# Editing a minibinder against a DUF433 protein

A phenylalanine on a helix near the C-terminus marks this site on a DUF433 domain-containing protein from an unclassified Aureimonas. Around it lie hydrophobic side chains and several arginines. All structures and outcomes here are computed, and no experiment supports them.

The target, possibly one domain of the protein: MEENDLFERKIDDLGGLPVFKGTEVPVSALFENLIAGRTILDIAEEFPSVGLERARATLRLASLRIAERFHAR

The starting 86-residue minibinder: MKTKQQRMLERIKRRAEEYERLMERGDRDGAERVMEEAVDAIKAKVSDPEDRDDFFLYAIALFNLAAERVAERRRRRRGGGGRRRR

Predicted complex (target, then binder):
Amino acid sequence: MEENDLFERKIDDLGGLPVFKGTEVPVSALFENLIAGRTILDIAEEFPSVGLERARATLRLASLRIAERFHAR
Amino acid sequence: MKTKQQRMLERIKRRAEEYERLMERGDRDGAERVMEEAVDAIKAKVSDPEDRDDFFLYAIALFNLAAERVAERRRRRRGGGGRRRR
Repeated sequence: MEENDLFERKIDDLGGLPVFKGTEVPVSALFENLIAGRTILDIAEEFPSVGLERARATLRLASLRIAERFHAR
Repeated sequence: MKTKQQRMLERIKRRAEEYERLMERGDRDGAERVMEEAVDAIKAKVSDPEDRDDFFLYAIALFNLAAERVAERRRRRRGGGGRRRR
């Protein structure tokens, strides 16, 4: 699942920060809730418009992008 | 010829794999210690704020995916065992 399938930008509402496609949920909300100690499942149930599979895919994509940043050198 | 950053990525990945094994065995205290050690290593060894944020996000992603894999496997074992034998 690619970044364009997961996210879109809503410049007016969030200063250009990405939200999950078709929702008003900021992508940063996923990470903020994980940092606060909530599980992926807890977050997916609180934000059903995002759902478990998109939350998993977002974490996998983030890990891939970070690894690519440091391995491309 | 691994860079310092590549060594940190590998350290985080190995700790997440260890975390997953400990969680699978039910050793939650050991798993929590492993996760805390990874976070502490990032704080102690990474001075560049942008790199630190990336390593922290990497750890968040890997540890939470590992925890979810364990939880999913447990749900499947409890729901699926012995129902069909033919």

The binder's first and third helices meet at that phenylalanine, target Phe70, and the third continues across the site toward target Arg56. Each round edits the template, the best binder so far, and is compared with it.

## Round 1

What does Phe55Met/Glu68Pro do? Predicted binding stays about level, and the template stands. Methionine keeps the contact with target Phe70, while proline gives up packing on target Ile40 and a salt bridge to target Arg56. Binder Ile60, Asn64 and Glu72 also lose contacts. Why these losses, and a proline inside a helix, cost so little is unexplained.

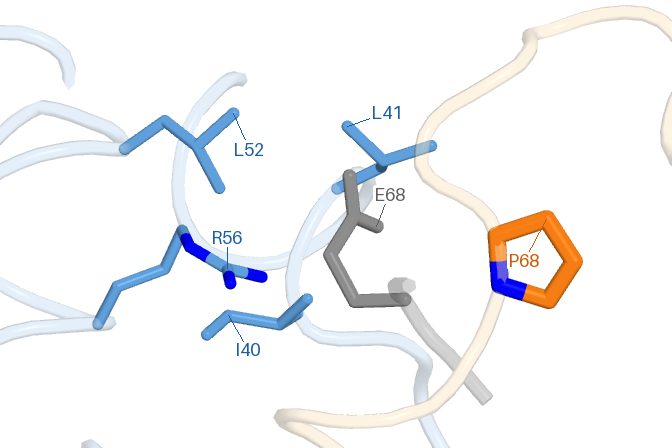
Glu68Pro near target Ile40, Leu52 and Arg56, with the old side chain gray, the new one orange and target residues blue. The close-ups each come from a single predicted structure, whose polar contacts are dashed; the text counts only contacts that most of the models share.

## Round 2

How does Ala61Lys/Glu72Met fare? It is predicted to impair binding severely and is dropped. No reliable complex emerges. Binder Ala61 rests against target Leu59, where a long, charged lysine may be hard to bury. Methionine also cannot reproduce the salt bridge from binder Glu72 to target Arg56, so either edit could be responsible.

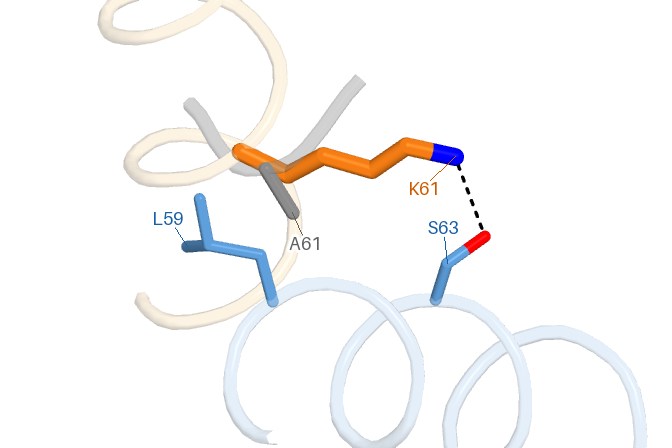
Ala61Lys beside target Leu59 and Ser63.

## Round 3

What follows from Phe55Trp/Leu65Tyr? The pair is predicted to impair binding greatly, so the template stays. Binder Phe55 touches target Phe70, and binder Leu65 nestles among target Arg56, Leu59 and Arg60. Both replacements are bulkier and could crowd the interface, though the variant's placement is too uncertain to show this.

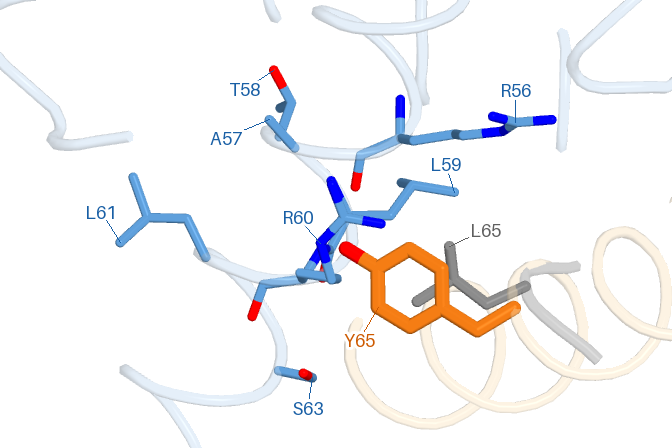
Leu65Tyr, overlaid on the template's pose, near target Arg56, Leu59 and Arg60.

## Round 4

What is the effect of Asp51Glu/Ala61Ile? Binding is predicted to be badly impaired, and neither edit is kept. Glutamate retains the charge that pairs binder Asp51 with target Arg69. Isoleucine puts a branched side chain where only a methyl group meets target Leu59. That seems the likelier reason the model cannot settle on a pose, but neither edit is tested alone.

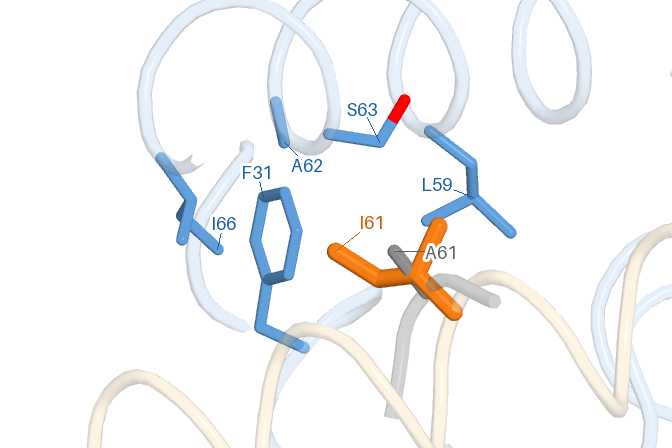
Ala61Ile among target Phe31, Leu59, Ala62, Ser63 and Ile66.

## Round 5

Where does Phe56Met/Ala61Met/Glu72Gly lead? It is predicted to impair binding and is set aside. Binder position 56 has no lasting target contact either way. Met61 reaches beyond target Leu59 to Ala62 and Ser63, so a flexible side chain can be accommodated there, and binder Asn64 gains a hydrogen bond to the backbone of target Ile40.

However, Gly72 loses the salt bridge to target Arg56, and binder Ile60 leaves target Ile35. These losses, perhaps with glycine's tendency to loosen helices, may outweigh the gains.

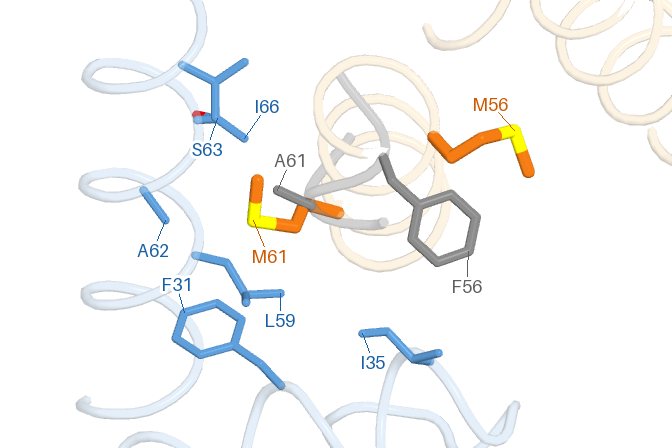
Ala61Met and Phe56Met with target Phe31, Ile35, Leu59, Ala62, Ser63 and Ile66.

## Round 6

What does Leu65Val do? This single edit is predicted to impair binding sharply and is discarded. The binder no longer docks convincingly. Valine is still hydrophobic, but it is shorter, branches next to the backbone and suits helices less well. It probably cannot fill the space leucine occupies against target Leu59 and the stems of target Arg56 and Arg60.

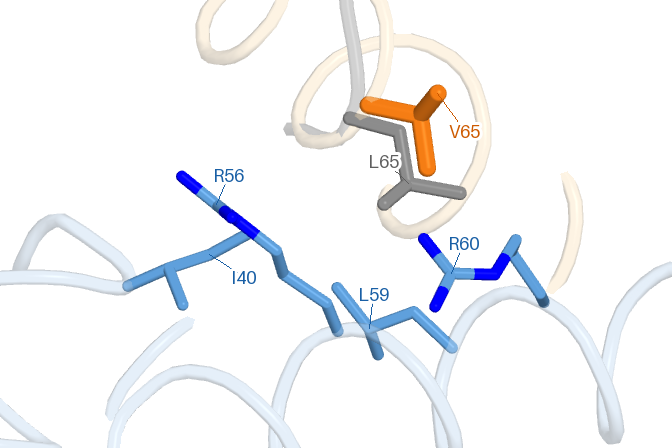
Leu65Val, overlaid on the template's pose, near target Ile40, Arg56, Leu59 and Arg60.

## Round 7

How does Asp54Ser/Tyr58Lys/Glu68Gln compare with the template? It is predicted to impair binding heavily, with no dependable pose, and is not retained. The edits remove the acids paired with target Arg69 and Arg56, and replace the ring lying on target Ser63 and Ile66 with a positive charge. Each shifts the binder's charge in a direction that plausibly suits an arginine-rich site less well.

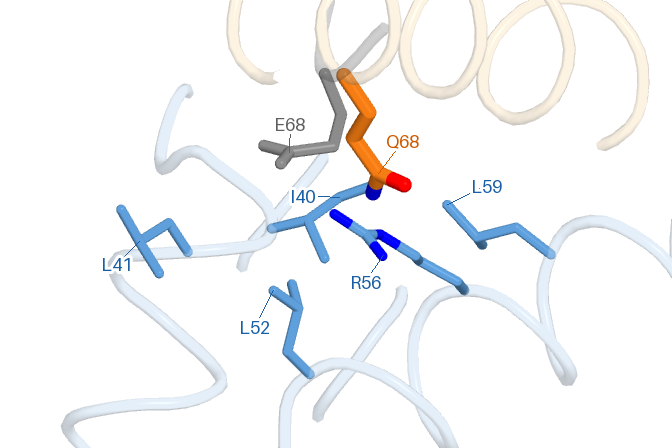
Glu68Gln, overlaid on the template's pose, near target Ile40, Leu52, Arg56 and Leu59.

## Round 8

What comes of Phe55Leu? It is predicted to improve binding and becomes the template. Leucine touches target Phe70 just as phenylalanine does, so no new partner explains the gain. A smaller hydrophobic side chain with a strong helical preference may simply sit more comfortably against that ring.

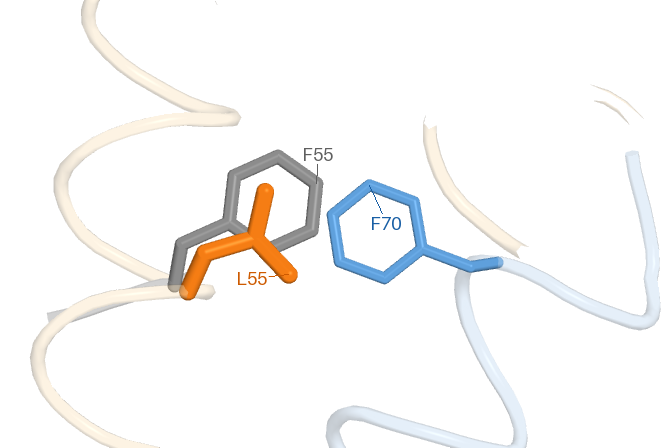
Phe55Leu beside target Phe70.

## Round 9

What happens with Glu50Ser/Ala61Val/Leu65Phe? The trio is predicted to impair binding greatly and is left behind. Binder Glu50 has no regular target partner, but the other two positions both bear on target Leu59. Adding a branch at one and a rigid ring at the other may overfill that patch, which would explain why no trustworthy complex forms.

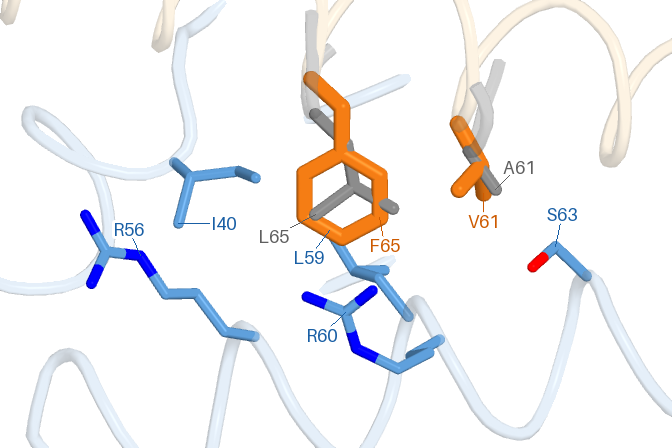
Leu65Phe and Ala61Val near target Arg56, Leu59, Arg60 and Ser63.

## Round 10

What does Asp54Ser/Leu55Gly/Leu65Ile yield? Binding is predicted to be severely impaired, and the template is unchanged. The pose becomes unreliable. Serine cannot form the salt bridge to target Arg69, and glycine offers no side chain to target Phe70. Isoleucine matches leucine in size but branches like valine, so it may fit poorly at target Leu59. Their shares cannot be separated.

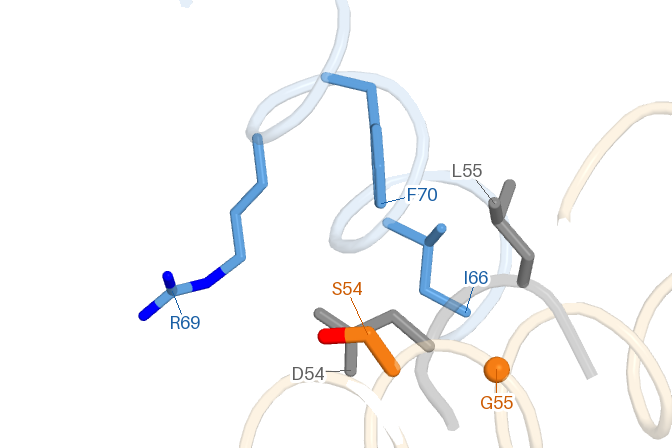
Asp54Ser and Leu55Gly near target Ile66, Arg69 and Phe70.

## Round 11

How does Lys2Leu/Glu68Asp fare? Together the edits are predicted to improve binding, and both join the template. Asp68 keeps the salt bridge to target Arg56 and the packing on target Ile40, but gives up glutamate's contact with target Leu52. Binder position 2, in a loop, has no persistent target contact before or after. A shorter acid might hold the arginine with less freedom of movement, but neither edit can take sole credit.

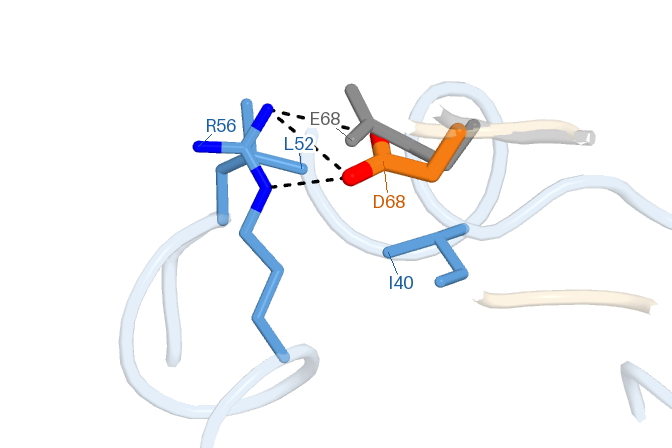
Glu68Asp with target Ile40, Leu52 and Arg56.

## Round 12

What is the effect of Gly81Leu? Predicted binding is essentially unchanged, and the edit is not adopted. This position lies in the binder's C-terminal loop, where neither residue holds on to the target. The added hydrophobic surface apparently has nothing to cover.

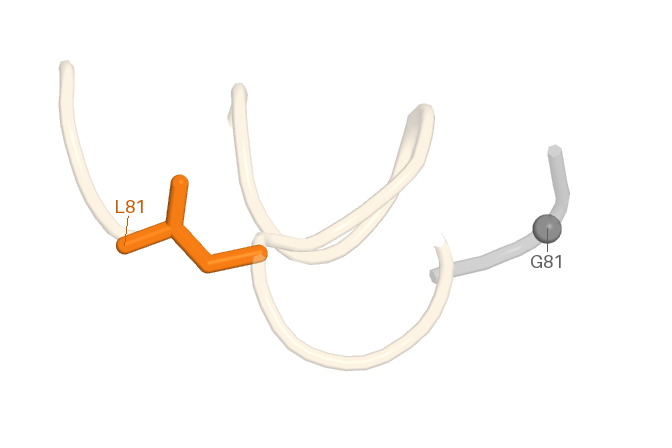
Gly81Leu, with the old binder overlaid on the new pose and no target residue near enough to draw.

## Round 13

What does Glu72Asp do? It makes little difference to predicted binding, so the template keeps glutamate. Both acids form a salt bridge with target Arg56, whose long, flexible side chain can probably adjust to either length.

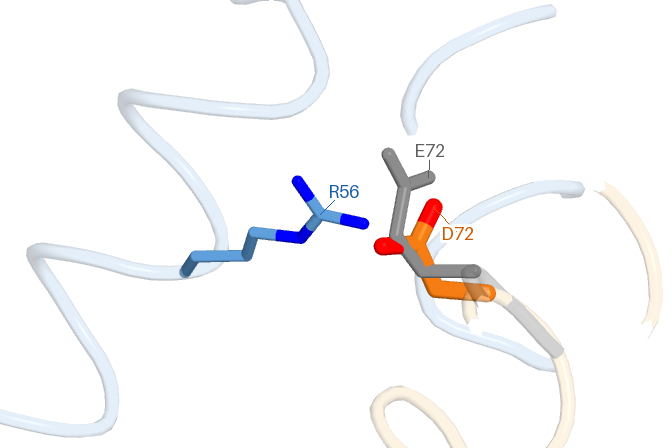
Glu72Asp beside target Arg56.

## Round 14

What results from Leu55Glu/Leu65Tyr/Asp68Met? These edits are predicted to impair binding drastically and go no further. The model finds no secure placement. Glutamate puts a charge where leucine meets target Phe70, tyrosine brings bulk to target Leu59 and Arg60, and methionine removes an acid from target Arg56. Any of these mismatches could contribute.

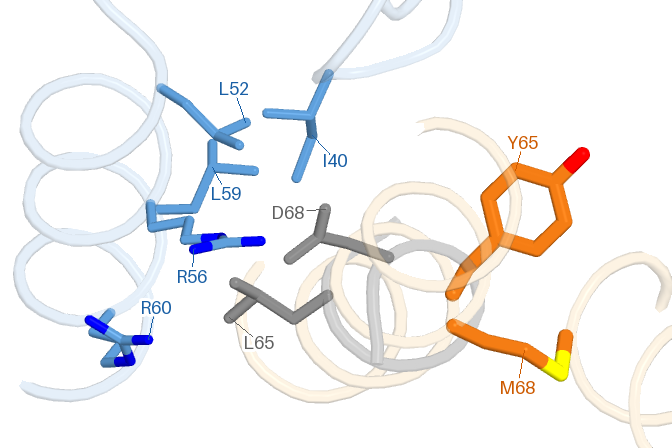
Leu65Tyr and Asp68Met, overlaid on the template's pose, near target Ile40, Arg56, Leu59 and Arg60.

## Round 15

How does Leu9Val/Leu57Ser/Asp68Val compare? It is predicted to impair binding by a wide margin and is dropped. Valine shortens binder Leu9, which lies on target Ala67 and Phe70, while serine offers little to target Phe31. Val68 cannot pair with target Arg56. Thinner packing across the site may be why no credible pose remains.

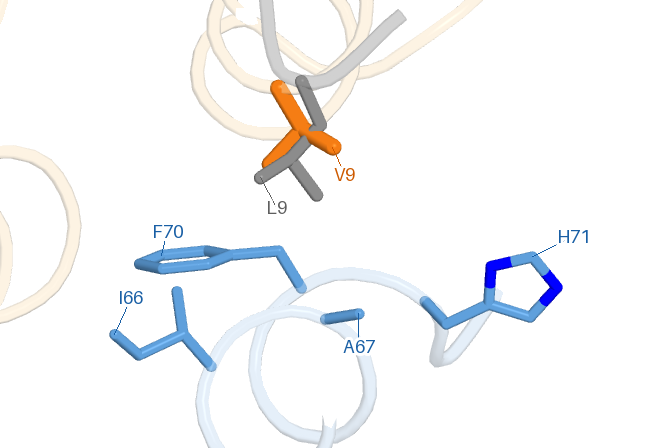
Leu9Val near target Ile66, Ala67, Phe70 and His71.

## Round 16

What comes of Gln5Tyr? The edit is predicted to impair binding, and the template stands. Tyrosine still touches target Phe70, but neighboring binder Gln6 loses its hydrogen bond to that residue's backbone. The larger ring may nudge the first helix out of position.

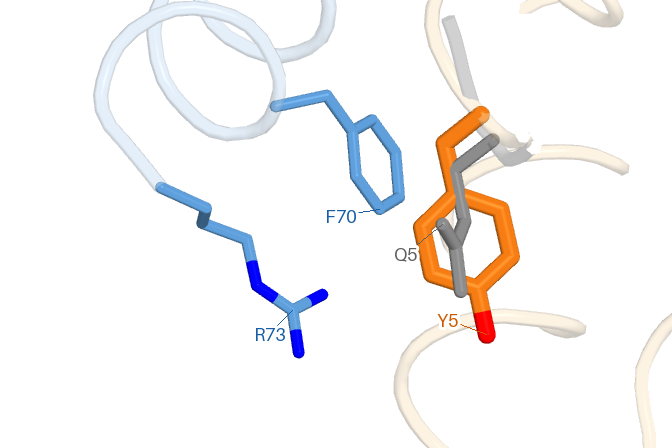
Gln5Tyr near target Phe70 and Arg73.

## Round 17

Where does Leu57Lys/Leu62Glu lead? Predicted binding hardly moves, and the pair is not kept. Leucine at binder position 57 rests on target Phe31, whereas lysine only grazes target Phe31 and Ile66. Meanwhile, Glu62 turns a glancing contact with target Ser63 into a hydrogen bond. A small loss and a small gain may cancel.

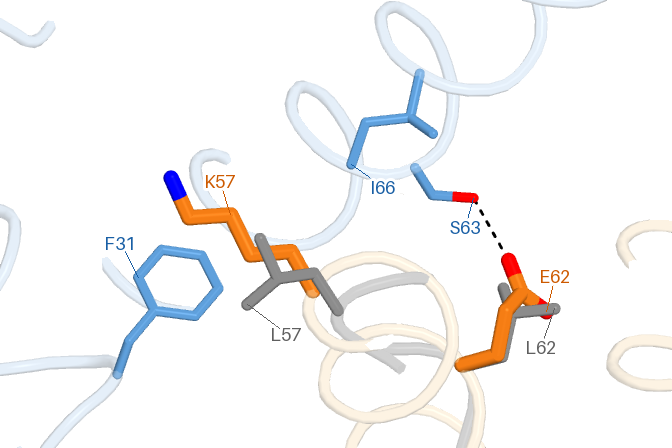
Leu57Lys and Leu62Glu with target Phe31, Ser63 and Ile66.

## Round 18

What does Gln5Pro/Asp53Ala/Leu57Lys do? The combination is predicted to improve binding, and all three edits enter the template. Compact Pro5 keeps the contact with target Phe70, and binder Gln6 retains its backbone hydrogen bond. Proline is often tolerated near the start of a helix. This time Lys57 lies against target Phe31, presumably through its hydrocarbon stem. Binder position 53 has no stable target contact either way, though alanine may steady its helix. The contacts do not reveal which edit supplies the gain.

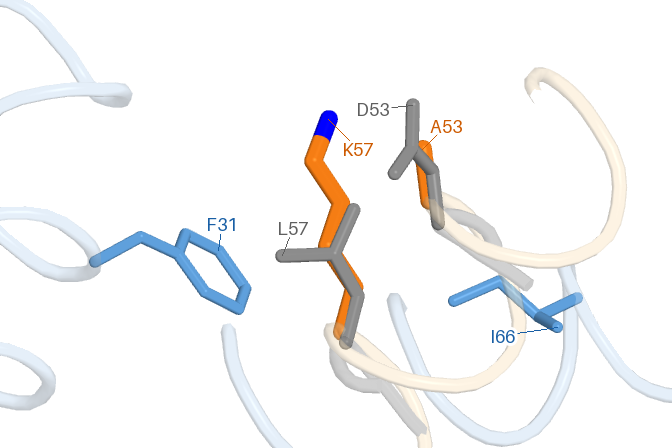
Leu57Lys and Asp53Ala with target Phe31 and Ile66.

## What this target wants

The best design carries Lys2Leu/Gln5Pro/Asp53Ala/Phe55Leu/Leu57Lys/Glu68Asp. Its interface is modelled with confidence, and it is predicted to bind far better than the starting design.

Its sequence: MLTKPQRMLERIKRRAEEYERLMERGDRDGAERVMEEAVDAIKAKVSDPEDRADLFKYAIALFNLAADRVAERRRRRRGGGGRRRR

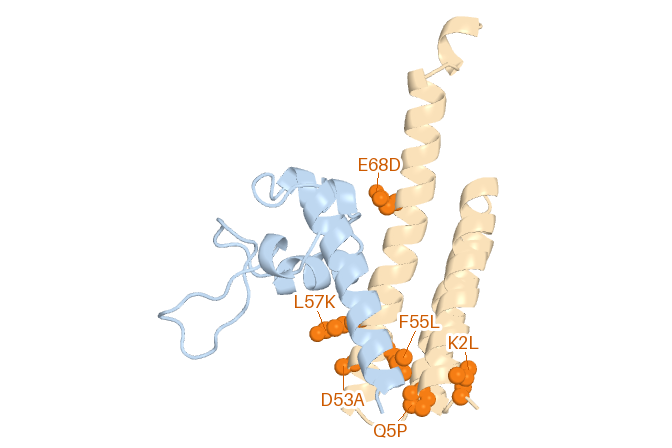
The final complex, with the target pale blue, the binder pale orange and side chains that differ from the start as orange spheres.

Around target Phe70, the predictions favor modest hydrophobic side chains: binder Pro5, Leu9 and Leu55, with room for binder Gln6 to reach the target backbone. Tyrosine at position 5 is disfavored, and leucine is preferred to phenylalanine at 55.

At target Leu59, they favor binder Ala61 and Leu65. Valine at 65 is enough to lose the pose, and every other variant at either position also ranks lower, though always alongside other edits. Binder Tyr58 covers target Ser63 and Ile66, while binder Ile60 and Asn64, never edited, share target Leu34. At binder position 57, either leucine or lysine can meet target Phe31.

Acids face the target's arginines in the best model: binder Asp51 pairs with Arg73, Asp54 with Arg69, and Asp68 and Glu72 with Arg56. Either acid serves at 72, and the level result with proline at 68 suggests that not every salt bridge is essential. Overall, the predictions favor keeping these charges while avoiding bulky rings or branching next to the backbone where the binder meets target Leu59.